# Side-chain preferences of a minibinder against a Brachybacterium IrrE-like protein

The surface covered by the binder had hydrophobic and charged parts. A proline-rich N-terminal segment lay beside a helix presenting aliphatic side chains, a tyrosine and an aspartate, with a pair of arginines at its start. Farther along, helices and loops formed a patch rich in acidic residues. The target was an IrrE N-terminal-like domain-containing protein from Brachybacterium, and the binder was a helical minibinder of 63 residues. All structures and binding outcomes described here were computed, and none was measured.

Target sequence: MRPPEIIDAALPEGILGYTDGVSRIWLDRELTAVDRRVVLDHELIHYVRGHRGHCIAVVEHGIDREVALGLIHLDDLGEAAAWSEHVVVIAEELDVMPETVIDRLHALTPGERAVLRARLTDAHWVA

Starting binder sequence: NDENPIILYLKIKETIESAEELEKGLDILKKKFKSKGNEELFEIIKETILEMIEEAKEREKAQ

Predicted structure:
């Protein structure tokens, strides 16, 4: 698989990144540096799997989950959550998007959830 | 062989947690992306790996 060309472009409303799965990745030119890194990781997964155009929701959610697992270590999540229960604040501490934090929380295994809950004595927001 | 540096990048993120091993991985990625003529992409993913290294150093300091 050849390396993709990265193109900064004005993308339609609600589209942060896109790939043709064969040669190019488009990133919205107005992304912040943090958002750009998160979105690029998402598109790189599509690219290496050869996805073309839009994928169905279950595939998109699976990739979102993979990105969150790669960017957010459990210990780092626990440390940030000890400071705040507000997802936006946690995302700022972790240098990711708020959606990435939500995806990481949804990806917690039962064992990871128990560890996190024990670390955060009063963290009832961790379901 | 897994000569695709993007797959290597994604694997490093998924599996490597220590700062020392992340630094070694970054050096390998640098060489692979440069040999493929894709230095622009490397400069972007480099920032992600550097952030992971910083986070790993903080975790290791807290032990």
């Amino acid at each position: 698989m050849r390396p993709p060309e990265i193109i900064d472009a004005a993308l339609p409303e609600g589209i942060l990144g896109y790939t043709d799965g064969v040669s190019r990745i488009w990133l919205d030119r107005e992304l912040t540096a943090v958002d750009r890194r998160v979105v690029l990781d998402h598109e790189l997964i599509h690219y290496v799997r050869g996805h073309r155009g839009h994928c169905i929701a279950v595939v998109e959610h699976g990739i979102d989950r993979e990105v969150a697992l790669g960017l957010i270590h459990l210990d780092d999540l626990g440390e940030a959550a000890a400071w705040s229960e507000h997802v936006v604040v946690i995302a700022e501490e972790l240098d990711v998007m708020p959606e990435t934090v939500i995806d990481r929380l949804h990806a917690l295994t039962p064992g990871e959830r128990a560890v996190l809950r024990a670390r955060l004595t009063d963290a009832h927001w961790v379901a | 062989n897994d000569e695709n540096p993007i797959i290597l990048y994604l694997k490093i993120k998924e599996t490597i947690e220590s700062a020392e091993e992340l630094e070694k991985g970054l050096d390998i990625l640098k060489k692979k992306f440069k040999s493929k003529g894709n230095e622009e992409l490397f400069e972007i993913i480099k920032e992600t790996i550097l952030e992971m290294i910083e986070e790993a150093k903080e975790r290791e300091k807290a032990q």

In the starting model, binder helix 1 set I6, I7 and L10 against the hydrophobic patch around target L44, I45 and V48, while its Y9 and K13 engaged target D41. Binder helix 3 ran from the target's N-terminal prolines, past R37, to D76 and D95. Each round made one or two substitutions in the parent, meaning the best design up to that point. Substituted positions always belong to the binder.

## The hydrophobic patch and the N-terminal prolines

Round 1 changed L to I at position 10 and I to P at position 45. Modelled in complex with the target, the variant appeared to be a far weaker binder. In the parent, L10 of helix 1 rested against target I45 and V48, whereas binder I45 in helix 3 only grazed target L40 and L44. The variant could not be placed on the target with confidence. Proline may have disrupted helix 3, and the beta-branched isoleucine may have fitted less well than leucine, but the two effects were not separated.

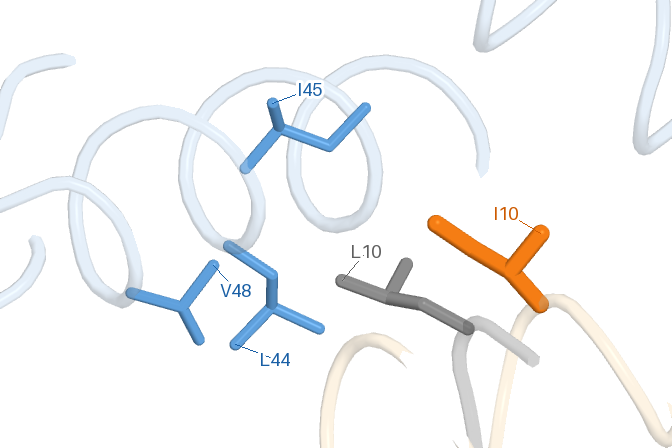
L to I at position 10, overlaid on the parent's pose near target L44, I45 and V48, with the old side chain in gray, the new one in orange and target residues in blue. Each close-up shows one of several predicted models, with close polar atoms joined by dashes; the description keeps to bonds found in a majority of the models.

In round 2, the binder bearing N to Q at position 38 was predicted to perform like the parent. This helix 3 residue lay against target P3 both before and after the substitution, and binder K36 also came to rest on that proline. The longer amide apparently offered no advantage, and N38 was retained.

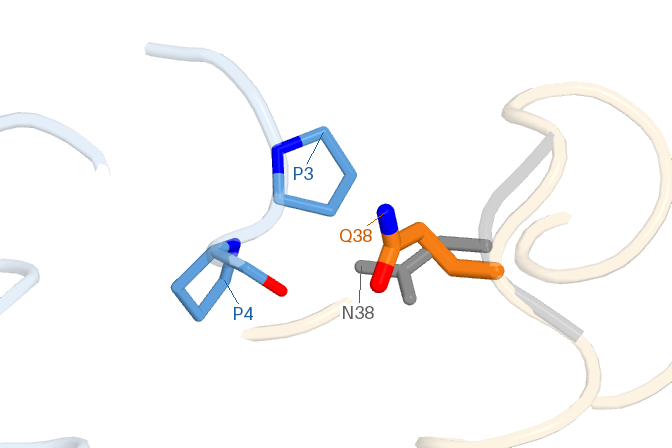
N to Q at position 38, beside target P3 and P4.

Round 3 combined I to F at position 6 with K to E at position 13, and the result was a large loss of predicted affinity. Binder I6 had nestled among target P4, L44, Y47 and V48, and K13 had formed a salt bridge with target D41. No reliable pose emerged for the variant. Either substitution could have been responsible, since a phenyl ring might crowd the site occupied by isoleucine, and glutamate would face D41 with a like charge.

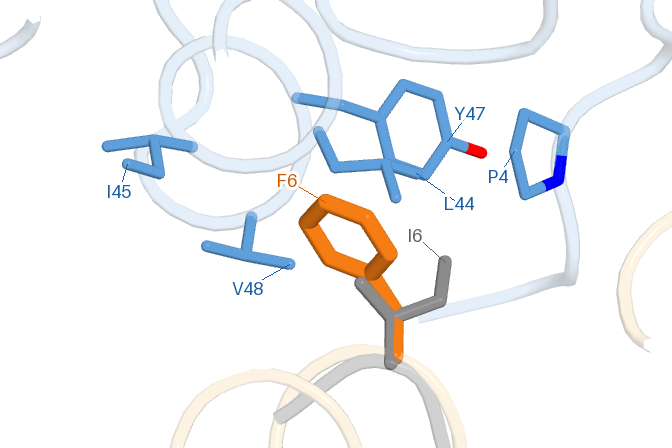
I to F at position 6, superimposed on the parent's pose among target P4, L44, I45, Y47 and V48.

## Helix 3, from target R36 to the acidic patch

In round 4, E to S at position 17 and I to Q at position 44 were together expected to raise affinity for the target. Binder E17, in a loop, had leaned on target H73, which the serine scarcely reached. In helix 3, I44 had contacted target L40, whereas Q44 lay against target I6 and formed a hydrogen bond with R36. An amide suits a place where a hydrophobic surface meets an arginine, so this bond was a plausible source of the gain, although the serine may also have contributed. Binder E14 now sat near the like-charged target E66. The variant became the parent.

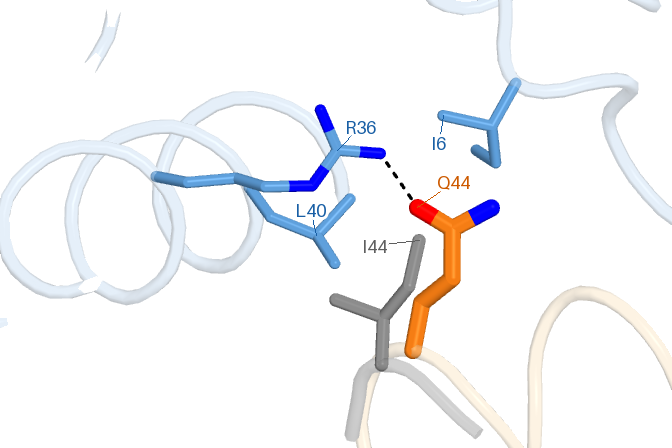
I to Q at position 44, with target I6, R36 and L40.

Once round 5 had changed K to R at position 36 and E to P at position 55, the binder was predicted to grip the target far more loosely than the parent did. K36, in helix 2, had made only glancing contact with target P3, and E55 in helix 3 had been close to target D76. The variant had no dependable pose. Because lysine to arginine is conservative and proline lacks the backbone NH needed within a helix, the proline was the likelier cause, though it was not tested alone.

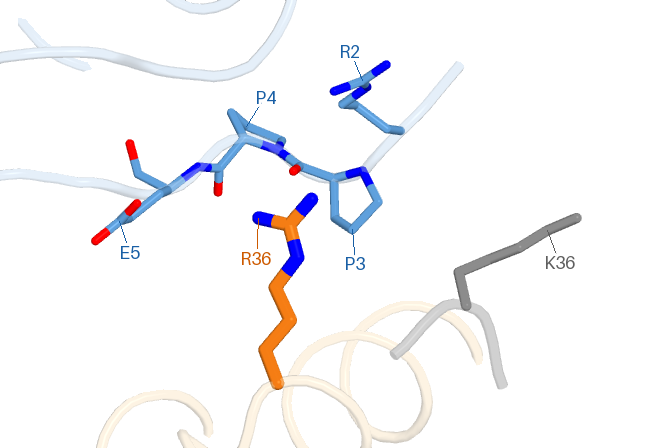
K to R at position 36, laid onto the parent's pose next to target R2, P3, P4 and E5.

Swapped into the parent in round 6, E to R at position 55 greatly boosted predicted binding. The glutamate had placed a negative charge beside target D76. The arginine instead lay along target D76 and L94, donated hydrogen bonds to the backbone of E93 and L94, and formed a salt bridge with D95. Binder E14 also no longer approached target E66. The size of the gain probably reflected the replacement of a repulsion by an attraction, with a side chain long enough to reach into the acidic patch. R55 was carried forward.

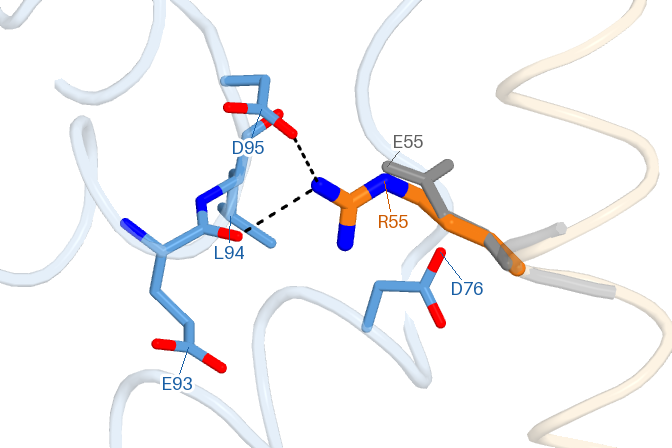
E to R at position 55, with target D76, E93, L94 and D95.

Round 7 introduced L to F at position 41 and E to Q at position 51, both in helix 3, and the modelled variant was seemingly a stronger binder. Binder L41 had covered target P4, I6 and L44. Phenylalanine kept these contacts and extended to P3, in keeping with the tendency of aromatic rings to stack on proline. Binder F33 also met target P3, and binder I6 shifted from P4 to P3. At position 51, an acid close to target D95 gave way to a neutral amide that only brushed R37 and D95, although binder E14 was again near target E66. Better packing and reduced repulsion could each have helped, and both substitutions passed into the new parent.

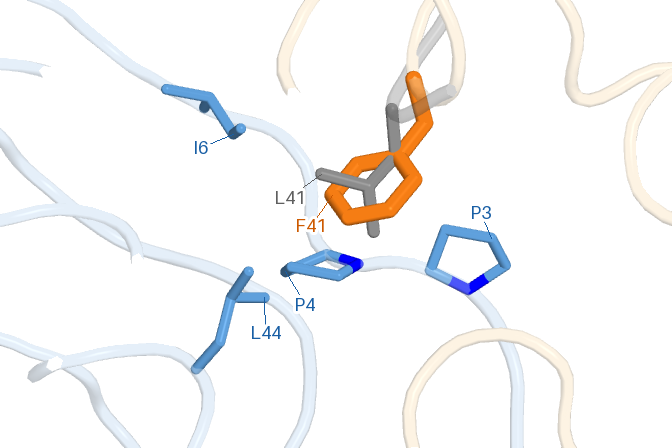
L to F at position 41, with target P3, P4, I6 and L44.

The binder bearing R to E at position 55, examined in round 8, underperformed the parent by a wide margin in the predictions. The salt bridge to target D95 and the backbone hydrogen bonds disappeared, and a carboxylate again faced D76. Binder Q51 gained a hydrogen bond to target D95, while binder E47 lost contact with target R37. This reversal confirmed that arginine was favored over glutamate even with F41 and Q51 present, and R55 stayed.

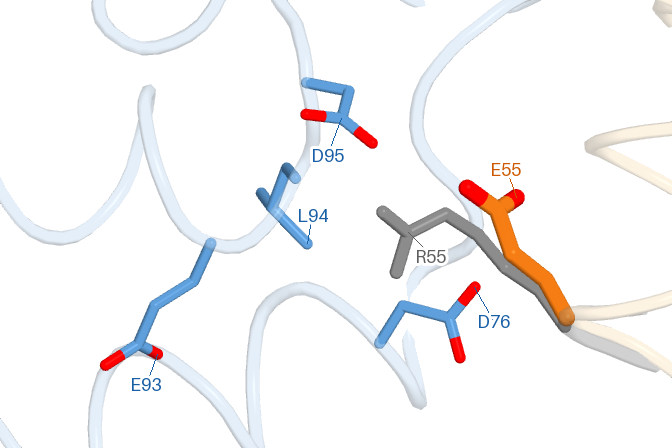
R to E at position 55, facing target D76, E93, L94 and D95.

## The polar margins and the central helix of the target

Round 9 changed Q to H at position 44 and gave parity in predicted affinity. Like glutamine, histidine lay against target I6 and hydrogen-bonded to R36. The position therefore seemed to accept more than one medium-sized polar side chain able to make these contacts. The parent kept Q44.

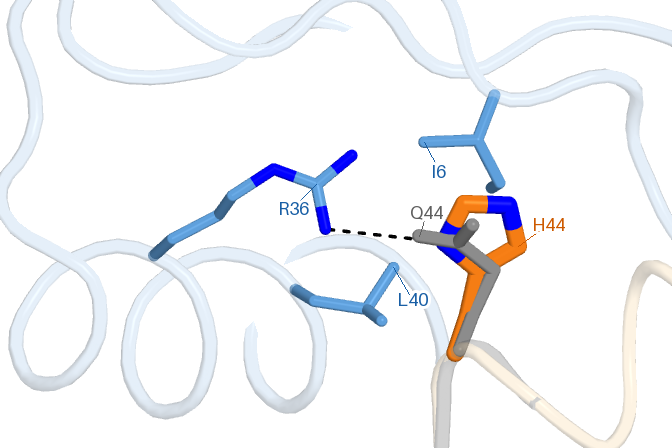
Q to H at position 44, near target I6, R36 and L40.

In round 10, S to A at position 17 together with R to Y at position 59 was expected to lower affinity sharply. Binder S17 had been only marginally in contact with target H73, but R59, near the end of helix 3, had rested on H73 and D76 and formed a salt bridge with the latter. The variant's placement was uncertain. Losing a positive charge at the acidic patch seemed the more probable explanation, although an effect of alanine on the loop could not be excluded.

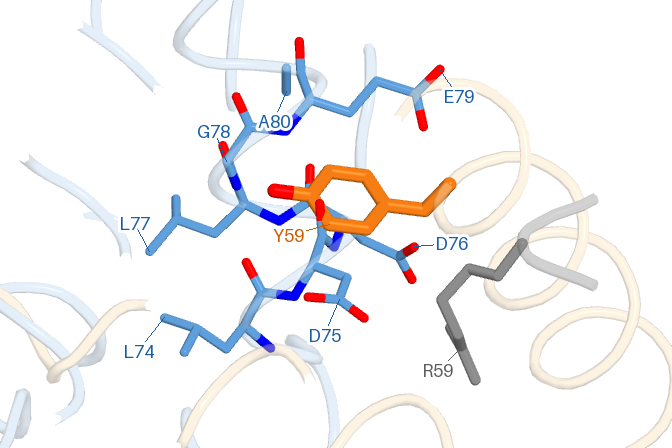
R to Y at position 59, overlaid on the parent's pose alongside target residues L74 to A80.

With Q to Y at position 44 and T to K at position 48 in round 11, the binder was predicted to hold the target much less tightly than the parent did. Q44 had supplied the hydrogen bond to target R36, and its helix 3 neighbor T48 had lightly touched target R37, D41 and L71. No convincing complex was obtained. Tyrosine may have been too bulky, or lysine may have been crowded and repelled by R37 despite the nearby D41. The contacts did not distinguish these possibilities.

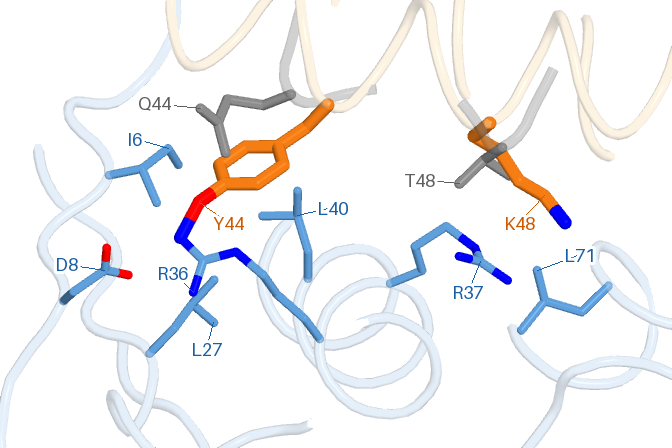
Q to Y at position 44 and T to K at position 48, with target I6, D8, L27, R36, R37, L40 and L71.

Introduced alone in round 12, Y to E at position 9 severely impaired predicted binding. The helix 1 tyrosine had hydrogen-bonded to target D41 while lying against D41 and L44, and without it the binder found no well-defined pose. Glutamate offers little hydrophobic surface and would bring a negative charge to the aspartate, so it probably failed in both of the tyrosine's roles.

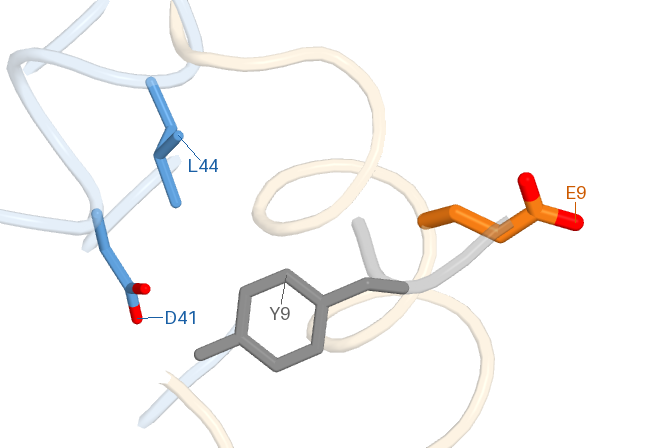
Y to E at position 9, superimposed on the parent's pose beside target D41 and L44.

The round 13 variant carried F to R at position 41 and E to T at position 47, and in the model it appeared to be a much weaker binder. F41 had occupied the hydrophobic site formed by target P3, P4, I6 and L44, and binder E47 had lain against target R37. The variant could not be docked reliably. Burying an arginine among nonpolar residues would be costly, but the loss of the acid beside R37 may have added to the effect.

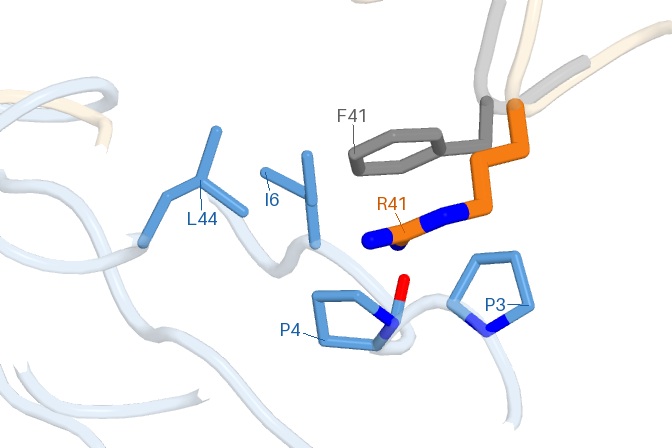
F to R at position 41, laid onto the parent's pose among target P3, P4, I6 and L44.

In round 14, the binder bearing F to L at position 41 and Q to S at position 44 was predicted to underperform the parent. Leucine still met target P4, I6 and L44 but fell short of P3. Binder F33 lost that proline too, and binder I6 moved back from P3 to P4. Serine only skimmed target R36 and L40, without the hydrogen bond. Both smaller side chains thus gave up contacts, and the decline could not be assigned to either alone.

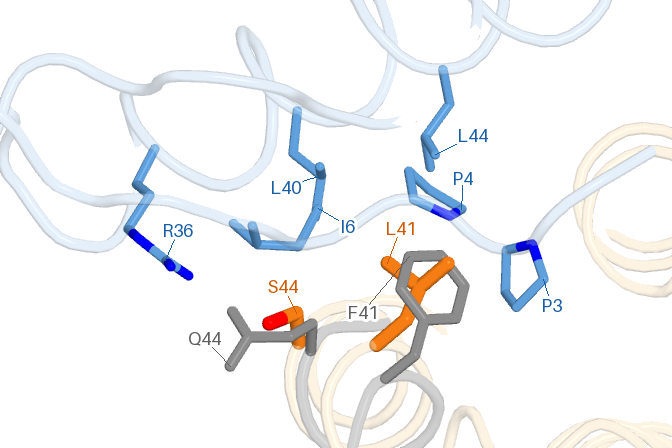
F to L at position 41 and Q to S at position 44, with target P3, P4, I6, R36, L40 and L44.

## The acidic patch and the surroundings of target D41

Round 15 paired Q to H at position 44 with R to V at position 55, giving a large loss of predicted affinity. H44 preserved the contacts with target I6 and R36. V55 still touched target D76 and L94 but made neither the salt bridge nor the backbone hydrogen bonds. Among the accompanying shifts, binder I7 left target V48, and binder R59 lost target H73 while gaining D75. Since H44 alone had been neutral in round 9, the valine was the probable cause, suggesting that nonpolar contact was insufficient at position 55.

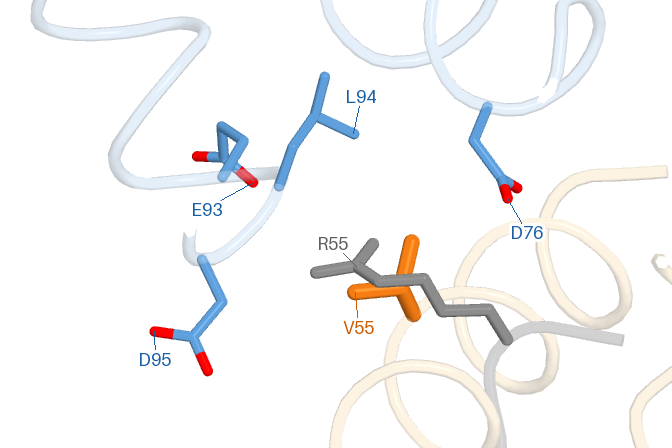
R to V at position 55, with target D76, E93, L94 and D95.

In round 16, Q to F at position 51 and R to S at position 55 were expected to lower affinity. Phenylalanine lay against target L94 and D95, a closer association than the glutamine had made, whereas serine retained only a faint contact with D76. The decline was smaller than in round 15. The ring may have partly compensated for the missing arginine, or serine may simply have suited the helix and its polar surroundings better than valine.

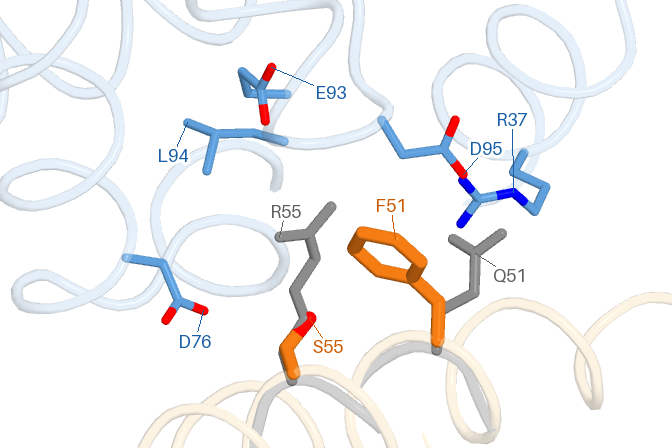
Q to F at position 51 and R to S at position 55, with target R37, D76, E93, L94 and D95.

Once R to K at position 55 was made in round 17, the binder was predicted to grip the target about as tightly as the parent did. Lysine kept the contact with target L94 and the salt bridge to D95, but not the backbone hydrogen bonds or the packing against D76. Taken with the other variants at this position, this implied that a positive charge reaching D95 mattered more than the additional bonds of arginine. The parent remained unchanged.

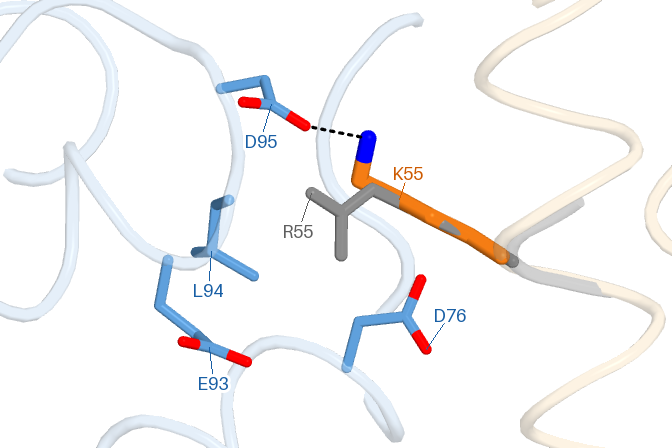
R to K at position 55, beside target D76, E93, L94 and D95.

Swapped into the parent in round 18, I to V at position 7 and Y to L at position 9 strongly impaired predicted binding. Binder I7 had rested on target V48, and Y9 had spanned target D41 and L44. The variant yielded no trustworthy pose. Leucine is hydrophobic but cannot hydrogen-bond to D41, so the result was consistent with a need for the tyrosine hydroxyl, although the shorter valine might also have loosened the packing on V48.

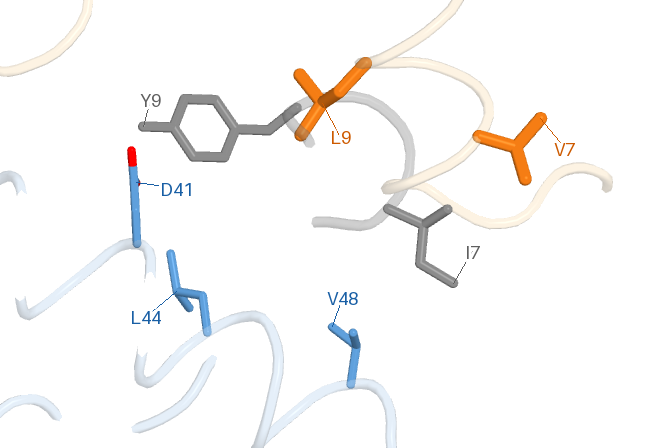
I to V at position 7 and Y to L at position 9, overlaid on the parent's pose near target D41, L44 and V48.

## What the predictions favored at this surface

The best design was the one obtained in round 7. It differed from the start by E to S at position 17, L to F at position 41, I to Q at position 44, E to Q at position 51 and E to R at position 55. Its interface was modelled with confidence, and it was predicted to bind far better than the starting design.

Final binder sequence: NDENPIILYLKIKETISSAEELEKGLDILKKKFKSKGNEEFFEQIKETILQMIERAKEREKAQ

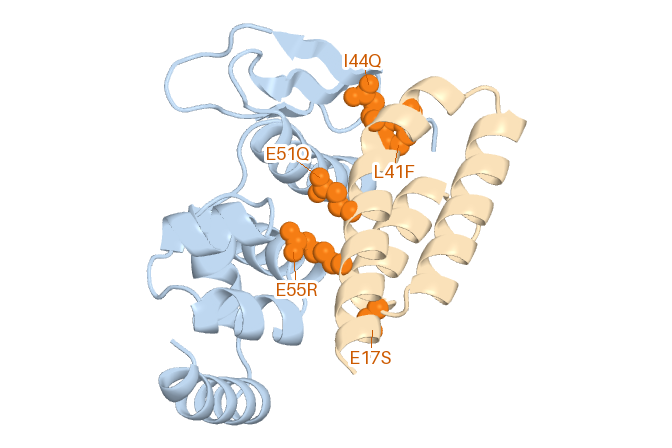
The whole final complex, with the target in pale blue, the binder in pale orange and the side chains that differ from the start as orange spheres.

The clearest preference in the predictions was for a long, positively charged side chain at binder position 55, either arginine or lysine, reaching target D95. Designs that scored well also had R59 paired with target D76 and a neutral glutamine at position 51. Near the target's N-terminus, the predictions favored phenylalanine at position 41 over the prolines, and glutamine or histidine at position 44 to bond with target R36. On helix 1, they favored keeping Y9 and K13 against target D41, with aliphatic I6, I7 and L10 on the hydrophobic patch. Apart from positions 9 and 55 and the exchange of glutamine for histidine, these preferences rested on paired substitutions and were correspondingly less certain.

The predictions argued most directly against glutamate at positions 9 and 55, where it would face target aspartates. Paired substitutions also counted against an acid at position 13, a charge at position 41, short uncharged residues at position 55, added bulk at positions 6, 44 and 48, and proline within helix 3.